# Side-chain changes in a minibinder against YbeY

The target was the endoribonuclease YbeY from Acidobacteriota, a member of a bacterial enzyme family involved in ribosomal RNA maturation.

Target sequence: MRAHDVQIKWERRPSSPAAAHLRYAVAGVLESLDSPPSEVHILVTDDQRIRELNRQYRQIDEATDVLSFPDGDELPDGRILLGQLVISRDMARVQADRAGHGEIRELEELTVHGVLHLMGYDHAQDHGEMDELELKLRRDVLR

Starting 65-residue binder: MAEEITIAELFRWHRDGSSSIPLDEMTEEQWEKIVKRAEEKGPERAAMARLFFQFWKEEKKEQEQ

Folding the sequences together gives this model.
């Protein structure tokens, strides 16, 4: 039985089997941080959809690579719903190309970043601790 | 049941039949209530509820073609 669960909805599905990779990335981060049993929701979409969400939610009329929507409620099965991540596949493709790695790797990196935000890590309030942790998790969880 | 639909339940709905939500029987009025309830809980849930309402509207429009 998995301790953690991931529900993924696709508006923009990659051509290769990305779902297992994203589930593995979430589980790896949560296990590394000794999280209680948790659930994470991921929507993979495009720049148009994420721009609208960013405008409605943050009053910023720009596309971005990932938005995080923290939750915190306990689900009927006892898991804690950490919240939702919304990822732009369009931005992921651009960033993957710039970084010289594949799209699925980029989606995994955005997922790690987003899960850290759902867990309450905040780049603006630390002294580089989130950046260091994120790099460590990428090495340990992603290959 | 429709008035008590959670974001977690909305995320589990999809075309494979695993959802407990009777989406074919839903109306815009029911969705407006879902959104209003989510707004009472905060902007994160409101954003998600509005997103799924939009998905539902788009799906209905496609079925009418």
């Amino acid at each position: 039985m998995r301790a953690h669960d991931v529900q993924i909805k696709w508006e923009r599905r990659p051509s290769s089997p990305a779902a297992a990779h994203l589930r593995y990335a979430v589980a790896g981060v949560l296990e590394s941080l000794d999280s209680p049993p948790s659930e994470v929701h991921i929507l993979v979409t495009d720049d148009q959809r994420i721009r609208e969400l960013n405008r409605q939610y943050r009053q910023i009329d720009e596309a971005t690579d990932v938005l995080s929507f923290p939750d915190g409620d306990e689900l009927p099965d006892g898991r804690i719903l950490l919240g939702q991540l919304v990822i732009s596949r369009d931005m992921a493709r651009v960033q993957a190309d710039r970084a010289g790695h594949g799209e699925i790797r980029e989606l995994e990196e955005l997922t790690v970043h987003g899960v850290l935000h759902l867990m309450g890590y905040d780049h603006a309030q630390d002294h580089g601790e989130m950046d260091e942790l994120e790099l460590k998790l990428r090495r340990d969880v992603l290959r | 049941m429709a008035e008590e639909i959670t974001i977690a339940e909305l995320f589990r709905w999809h075309r494979d039949g695993s959802s407990s939500i009777p989406l074919d029987e839903m109306t815009e009025e029911q969705w407006e209530k879902i959104v209003k309830r989510a707004e009472e809980k905060g902007p994160e849930r409101a954003a998600m509820a509005r997103l799924f309402f939009q998905f539902w509207k788009e799906e209905k429009k496609e079925q009418e073609q």

The site spanned target strands carrying Gln7, Lys9, His41, Leu43 and Phe69, a helical stretch with Arg49, Leu53 and Tyr57, and the acidic pair Asp71 and Asp73. The binder approached it with helices 1 and 3.

Every structure and outcome here reflects a computational prediction, not an experiment. Each design changed the binder in the best design so far, called the parent, and was compared with it.

## Design 1

Pro43Ala with Arg45Gln, both in helix 3, was predicted to preserve affinity. Alanine rested against target Tyr57 as proline had. Glutamine traded arginine's salt bridges to target Asp71 and Asp73 for a hydrogen bond to Asp71, and binder Phe55 lost contact with target Lys9. The salt bridges therefore seemed dispensable in this combination. The starting design remained the parent.

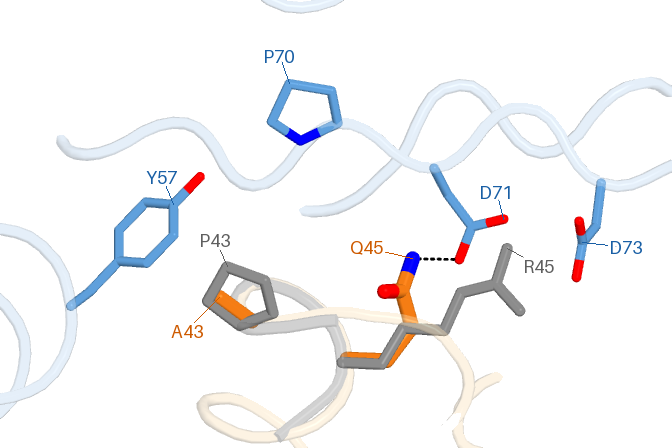
Arg45Gln and Pro43Ala near target Tyr57, Asp71 and Asp73, with old side chains gray, new ones orange and target residues blue. In every panel, a dashed line is a polar contact in that particular model; the text follows the consensus of the predictions, so the two can differ.

## Design 2

The Pro43Gly variant was a much weaker predicted binder than the parent and was dropped. It could not be placed reliably on the target. Proline and alanine had both offered carbon to target Tyr57, whereas glycine has no side chain and tends to destabilize helices. Either property might explain the loss.

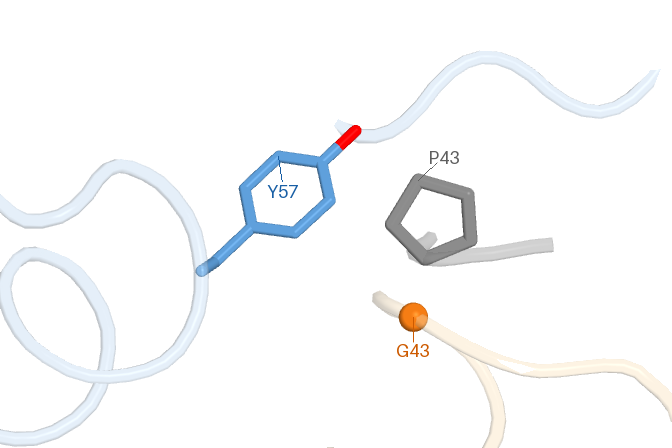
Pro43Gly beside target Tyr57.

## Design 3

Leu51Phe with Phe55Lys appeared strongly detrimental to modelled binding, and no dependable complex emerged. In the parent's helix 3, Leu51 lay against target Arg49 and Leu53, while Phe55 covered target Lys9, Glu11, Leu43 and Arg49. Lysine would remove that ring and bring positive charge near two basic side chains, though this pair alone could not assign blame. The parent was kept.

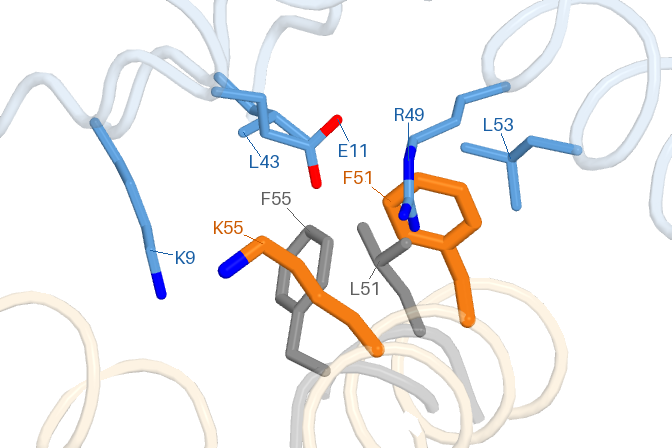
Phe55Lys and Leu51Phe with target Lys9, Glu11, Leu43, Arg49 and Leu53.

## Design 4

Phe11Leu, Arg45Glu, Phe52Tyr and Phe55Lys were together predicted to reduce affinity sharply, leaving the binding mode uncertain. Binder Phe11, in helix 1, had sat against target Gln7, Lys9, His41, Ile42 and Gln84, and binder Phe52 against target Lys9. Besides altering these contacts and removing the Phe55 ring again, the set placed a negative charge by target Asp71 and Asp73. Any of these could have contributed, and none was retained.

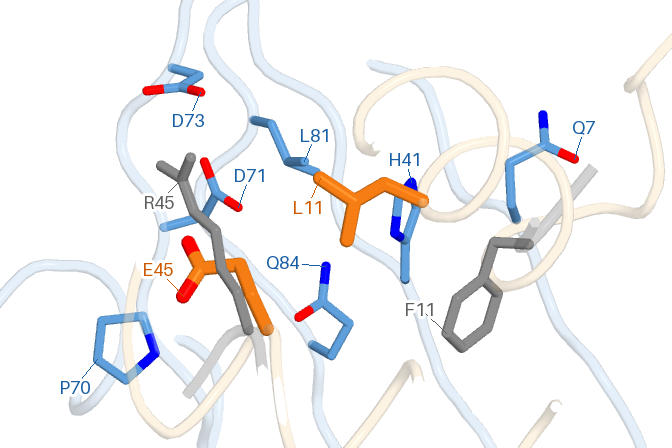
Phe11Leu and Arg45Glu laid onto the parent's pose, near target Gln7, His41, Asp71 and Asp73.

## Design 5

The variant with Phe11Leu, Arg45Leu, Phe52Leu and Glu58Arg was a far weaker binder in the prediction, with no trustworthy placement. The leucines replaced rings that had touched the target's strands and the arginine that had paired with its aspartates. Binder Glu58 had sat near the like-charged target Glu11 but formed a salt bridge with target Arg49, so reversing its charge plausibly exchanged one repulsion for another. The set was discarded.

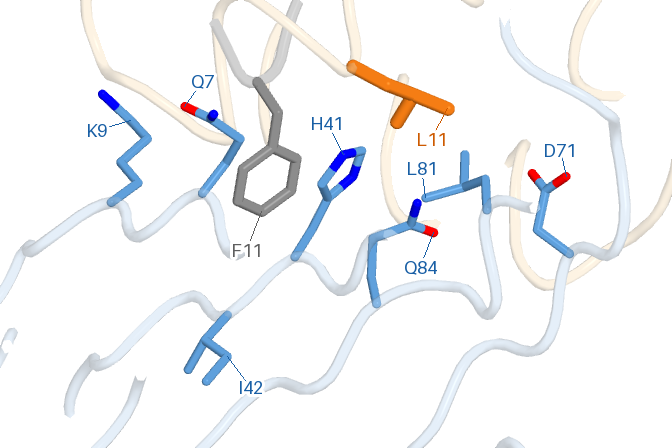
Phe11Leu laid onto the parent's pose, near target Gln7, Lys9, His41 and Ile42.

## Design 6

Leu51Phe alone appeared beneficial to predicted binding and became the new parent. The larger side chain kept contact with target Arg49 and Leu53 and also reached Leu43, probably covering more hydrophobic surface. Elsewhere, binder His14 gained a hydrogen bond to target Glu11, and binder Arg15 met target Lys9, although binder Phe11 and Phe55 lost some contact. In hindsight, this pointed to Phe55Lys as the problem in design 3.

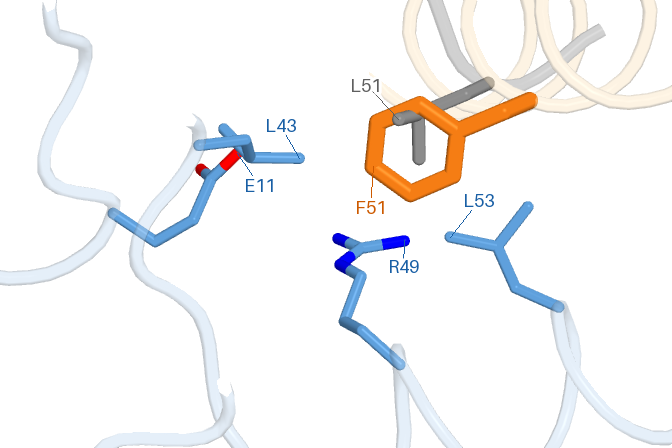
Leu51Phe with target Glu11, Leu43, Arg49 and Leu53.

## Design 7

Phe11Trp with Arg15Tyr, both in helix 1, was predicted to enhance affinity, and both were carried forward. Tryptophan stayed against target Gln7, Lys9, His41 and Ile42 and added a hydrogen bond to Gln7, which phenylalanine's ring cannot form. Arginine had hydrogen-bonded to target Gln7 and touched Lys9, whereas tyrosine lay along Gln7 and Ile8. Broad rings may suit this strand surface, but the individual contributions were not separated here.

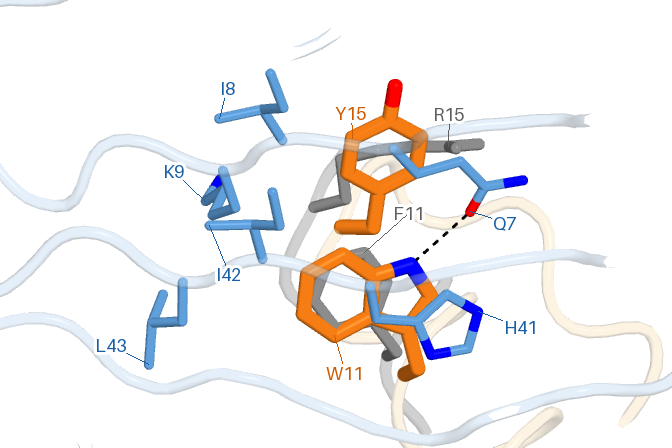
Phe11Trp and Arg15Tyr against target Gln7, Ile8, Lys9, His41 and Ile42.

## Design 8

The variant with Ile7Val, Arg45Val, Arg50Met and Gln54Tyr was a much weaker predicted binder and was set aside. Binder positions 7, 50 and 54 only grazed the target, and the new tyrosine found no lasting partner. Val45 still touched target Asp71 but lost the salt bridges and the hydrogen bond to its backbone, although binder Lys41 now paired with target Asp73. As glutamine had been tolerated at 45, the loss of all polar bonding there was a plausible, unisolated cause.

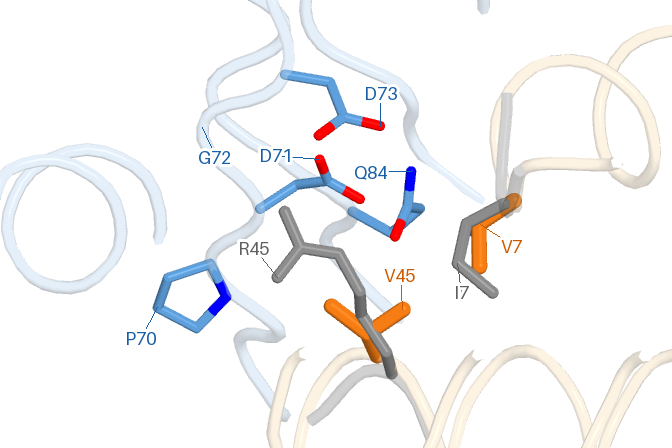
Arg45Val and Ile7Val near target Asp71, Asp73 and Gln84.

## Design 9

Tyr15Leu appeared severely detrimental to computed binding, and the model no longer settled on a complex. Tyrosine had lain along target Gln7 and Ile8. Leucine has neither its flat ring nor any polar group, and may have been a poor match for this partly polar strand edge. Tyrosine stayed.

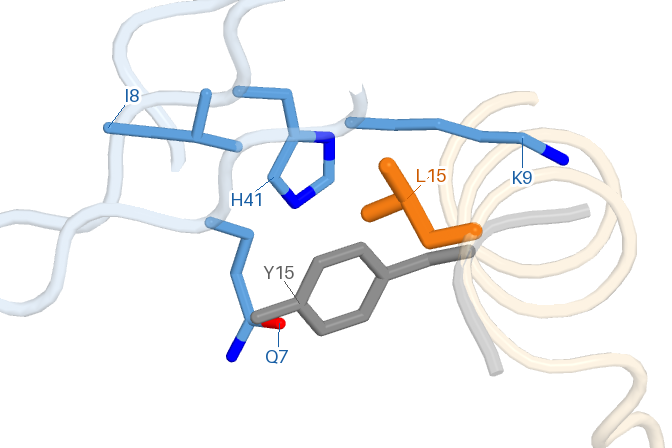
Tyr15Leu near target Gln7, Ile8, Lys9 and His41.

## Design 10

Trp11Gln was predicted to reduce affinity greatly, with no reliable binding mode. Glutamine could in principle have hydrogen-bonded to target Gln7, but could not reproduce the indole's broad contact with target Lys9, His41 and Ile42. Aromatic surface thus seemed important at this position, and the parent was unchanged.

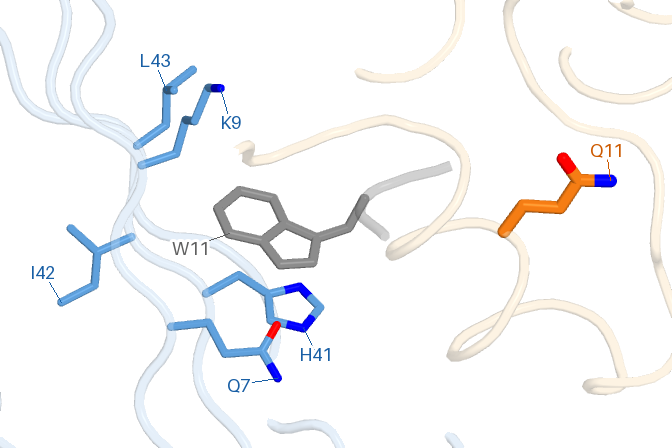
Trp11Gln laid onto the parent's pose, near target Gln7, Lys9, His41 and Ile42.

## Design 11

The variant with Glu4Asp, His14Tyr, Glu44Asp and Phe51Leu was a stronger predicted binder and replaced the parent. Binder position 4, in a loop, made no sustained contact with either residue. Tyr14 gave up histidine's hydrogen bonds to target Lys9 and Glu11 but lay against Lys9 and Leu43. The shorter Asp44 stayed on target Tyr57 and Phe69, reached Pro70 and restored a hydrogen bond to Tyr57 lost in design 7.

Leu51 withdrew from target Leu43, which binder Phe55 now touched along with Tyr14, perhaps making a ring at 51 unnecessary. Binder Tyr15 also gained a backbone hydrogen bond with target Lys9. No single change could be credited.

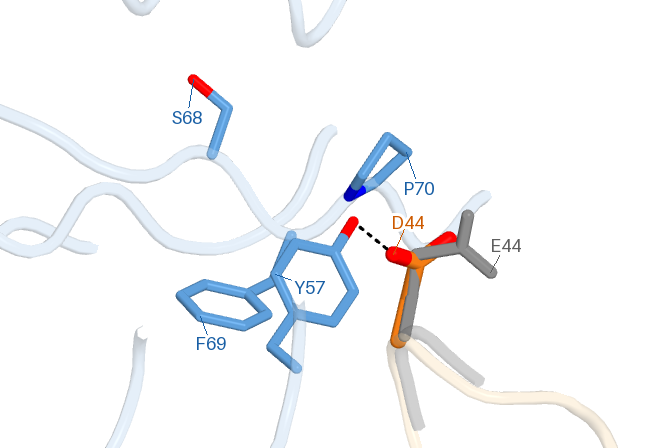
Glu44Asp with target Tyr57, Ser68, Phe69 and Pro70.

## Design 12

Ala8Gly, Arg12Gln, Tyr14Asp and Phe55Ala together appeared highly detrimental to predicted binding, and the complex was left unresolved. Binder Ala8 and Arg12 had only brushed the target, near Leu75. Binder Tyr14 and Phe55 had both covered target Leu43, so removing their rings was the likelier cause, though glycine could also have loosened helix 1. All four were rejected.

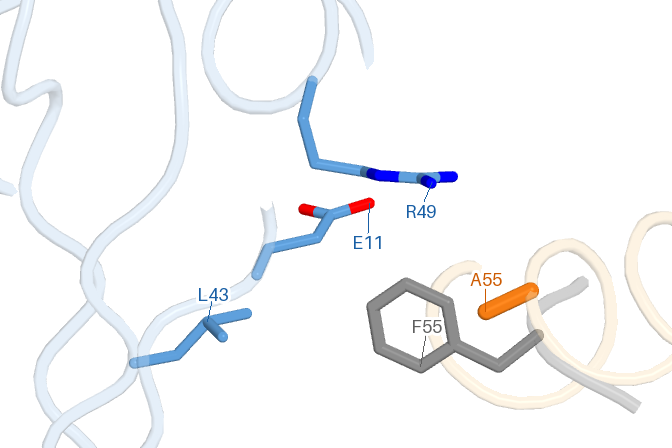
Phe55Ala laid onto the parent's pose, near target Glu11, Leu43 and Arg49.

## Design 13

Trp11Phe with Met48Leu was predicted to reduce affinity and was not adopted. Leucine, in helix 3, maintained methionine's contacts with target Phe69 and Gln84. Phenylalanine lost the hydrogen bond to target Gln7 and the contact with Lys9. Binder Tyr15 also let go of target Lys9, and binder Asp44 lost its bond to target Tyr57. New contacts from binder Ile7 and Arg50 apparently did not compensate.

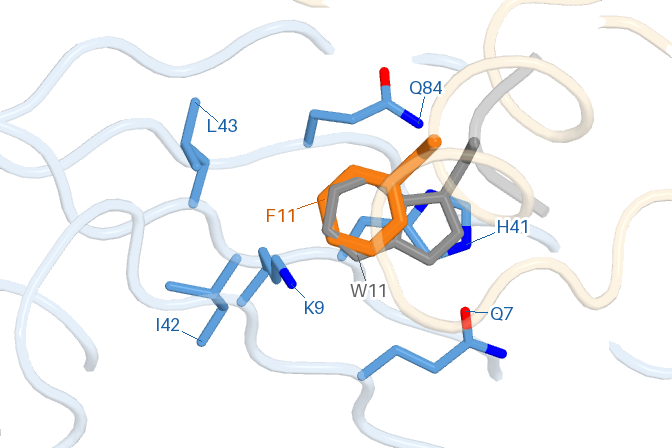
Trp11Phe near target Gln7, Lys9, His41, Ile42 and Gln84.

## Design 14

The variant with Arg12Glu and Tyr15Asp was a weaker predicted binder, so the parent stood. Binder position 12 remained peripheral. Asp15 touched target Lys9 but lost the backbone hydrogen bond and the contacts with Gln7 and Ile8, which probably cost affinity. The complex held, unlike with Leu15, perhaps because an acidic group suits the nearby lysine, although no salt bridge was seen.

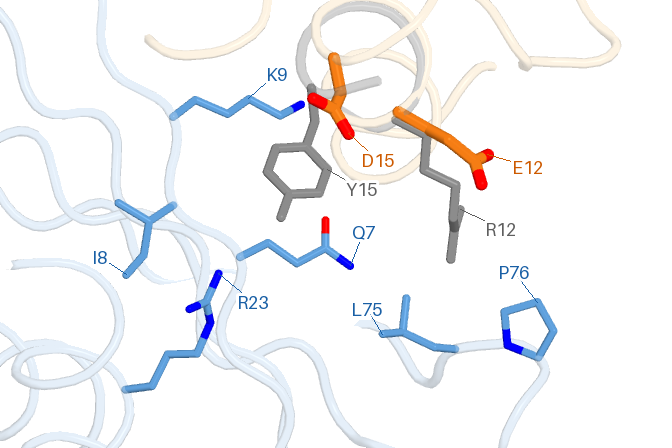
Tyr15Asp and Arg12Glu with target Gln7, Ile8, Lys9, Leu75 and Pro76.

## Design 15

Asp44Asn appeared inconsequential for modelled binding. The similarly sized amide kept the hydrogen bond to target Tyr57 and the contacts with Tyr57, Phe69 and Pro70. It added a bond to the Pro70 backbone without evident benefit. Shape and hydrogen bonding seemed to matter more here than charge, and aspartate was retained.

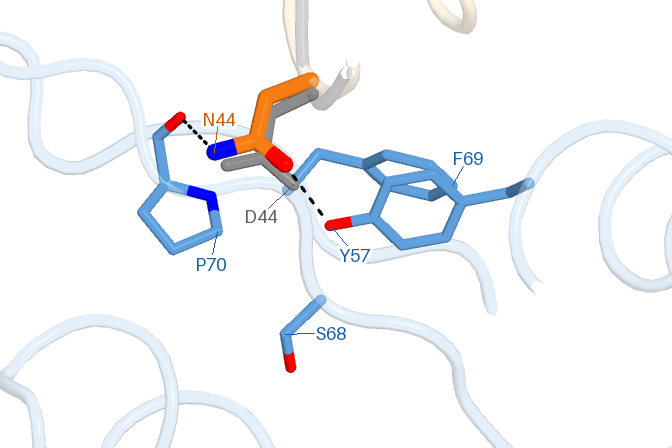
Asp44Asn with target Tyr57, Ser68, Phe69 and Pro70.

## Design 16

Ala8Gly, Met48Phe, Leu51Glu and Phe55Asn were together predicted to reduce affinity drastically, and gave no credible complex. Polar groups replaced the hydrophobic side chains facing target Leu43, Arg49 and Leu53, while a rigid ring replaced the flexible methionine by target Phe69 and Gln84. Disruption of helix 3's nonpolar face was a reasonable explanation, but the effects were inseparable. Nothing was carried forward.

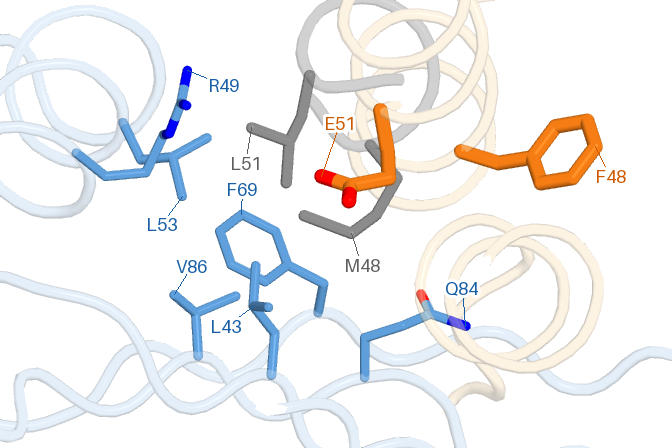
Leu51Glu and Met48Phe laid onto the parent's pose, near target Arg49, Leu53, Phe69 and Gln84.

## Design 17

The Trp11Phe variant was a weaker predicted binder than the parent, which was kept. Phenylalanine still touched target Gln7, His41 and Ile42, but again lost the Gln7 hydrogen bond and the Lys9 contact. Binder Tyr14 also slipped off target Leu43. This isolated tryptophan's advantage and suggested that Met48Leu was not needed to explain design 13.

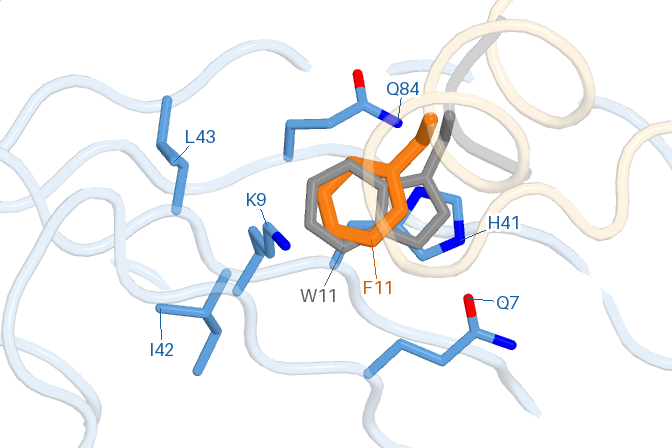
Trp11Phe with target Gln7, Lys9, His41, Ile42 and Leu43.

## The best design and what the target favors

Design 11 was the best overall, with a confidently modelled interface and much stronger predicted binding than the start. It carried Glu4Asp, Phe11Trp, His14Tyr, Arg15Tyr and Glu44Asp.

Final sequence: MAEDITIAELWRWYYDGSSSIPLDEMTEEQWEKIVKRAEEKGPDRAAMARLFFQFWKEEKKEQEQ

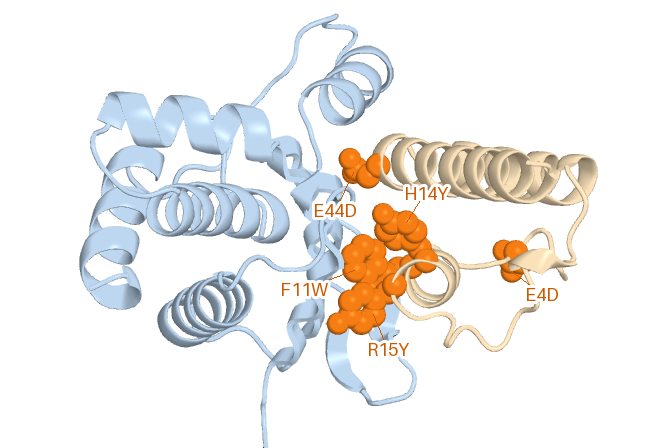
The final complex, with the target pale blue, the binder pale orange and side chains that differ from the start as orange spheres.

On binder helix 1, the predictions favored aromatic side chains able to hydrogen-bond. The clearest evidence was for Trp11 over target Gln7, Lys9, His41 and Ile42, and for Tyr15 along target Gln7 to Lys9. Binder Tyr14, on target Lys9 and Leu43, was supported only in combination.

On helix 3, they favored a hydrophobic face: Ala47 and Met48 against target Phe69, leucine or phenylalanine at 51 by target Arg49 and Leu53, and Phe55 by target Leu43. Polar residues bordered it, with aspartate or asparagine at 44 for target Tyr57, arginine or possibly glutamine at 45 for target Asp71, and Glu58 paired with target Arg49.

The predictions argued against glycine at binder position 43, smaller side chains at 11 and leucine at 15. Aspartate at 15, nonpolar or acidic residues at 45, and loss of the ring at 55 also accompanied weaker predicted binding, though always alongside other changes.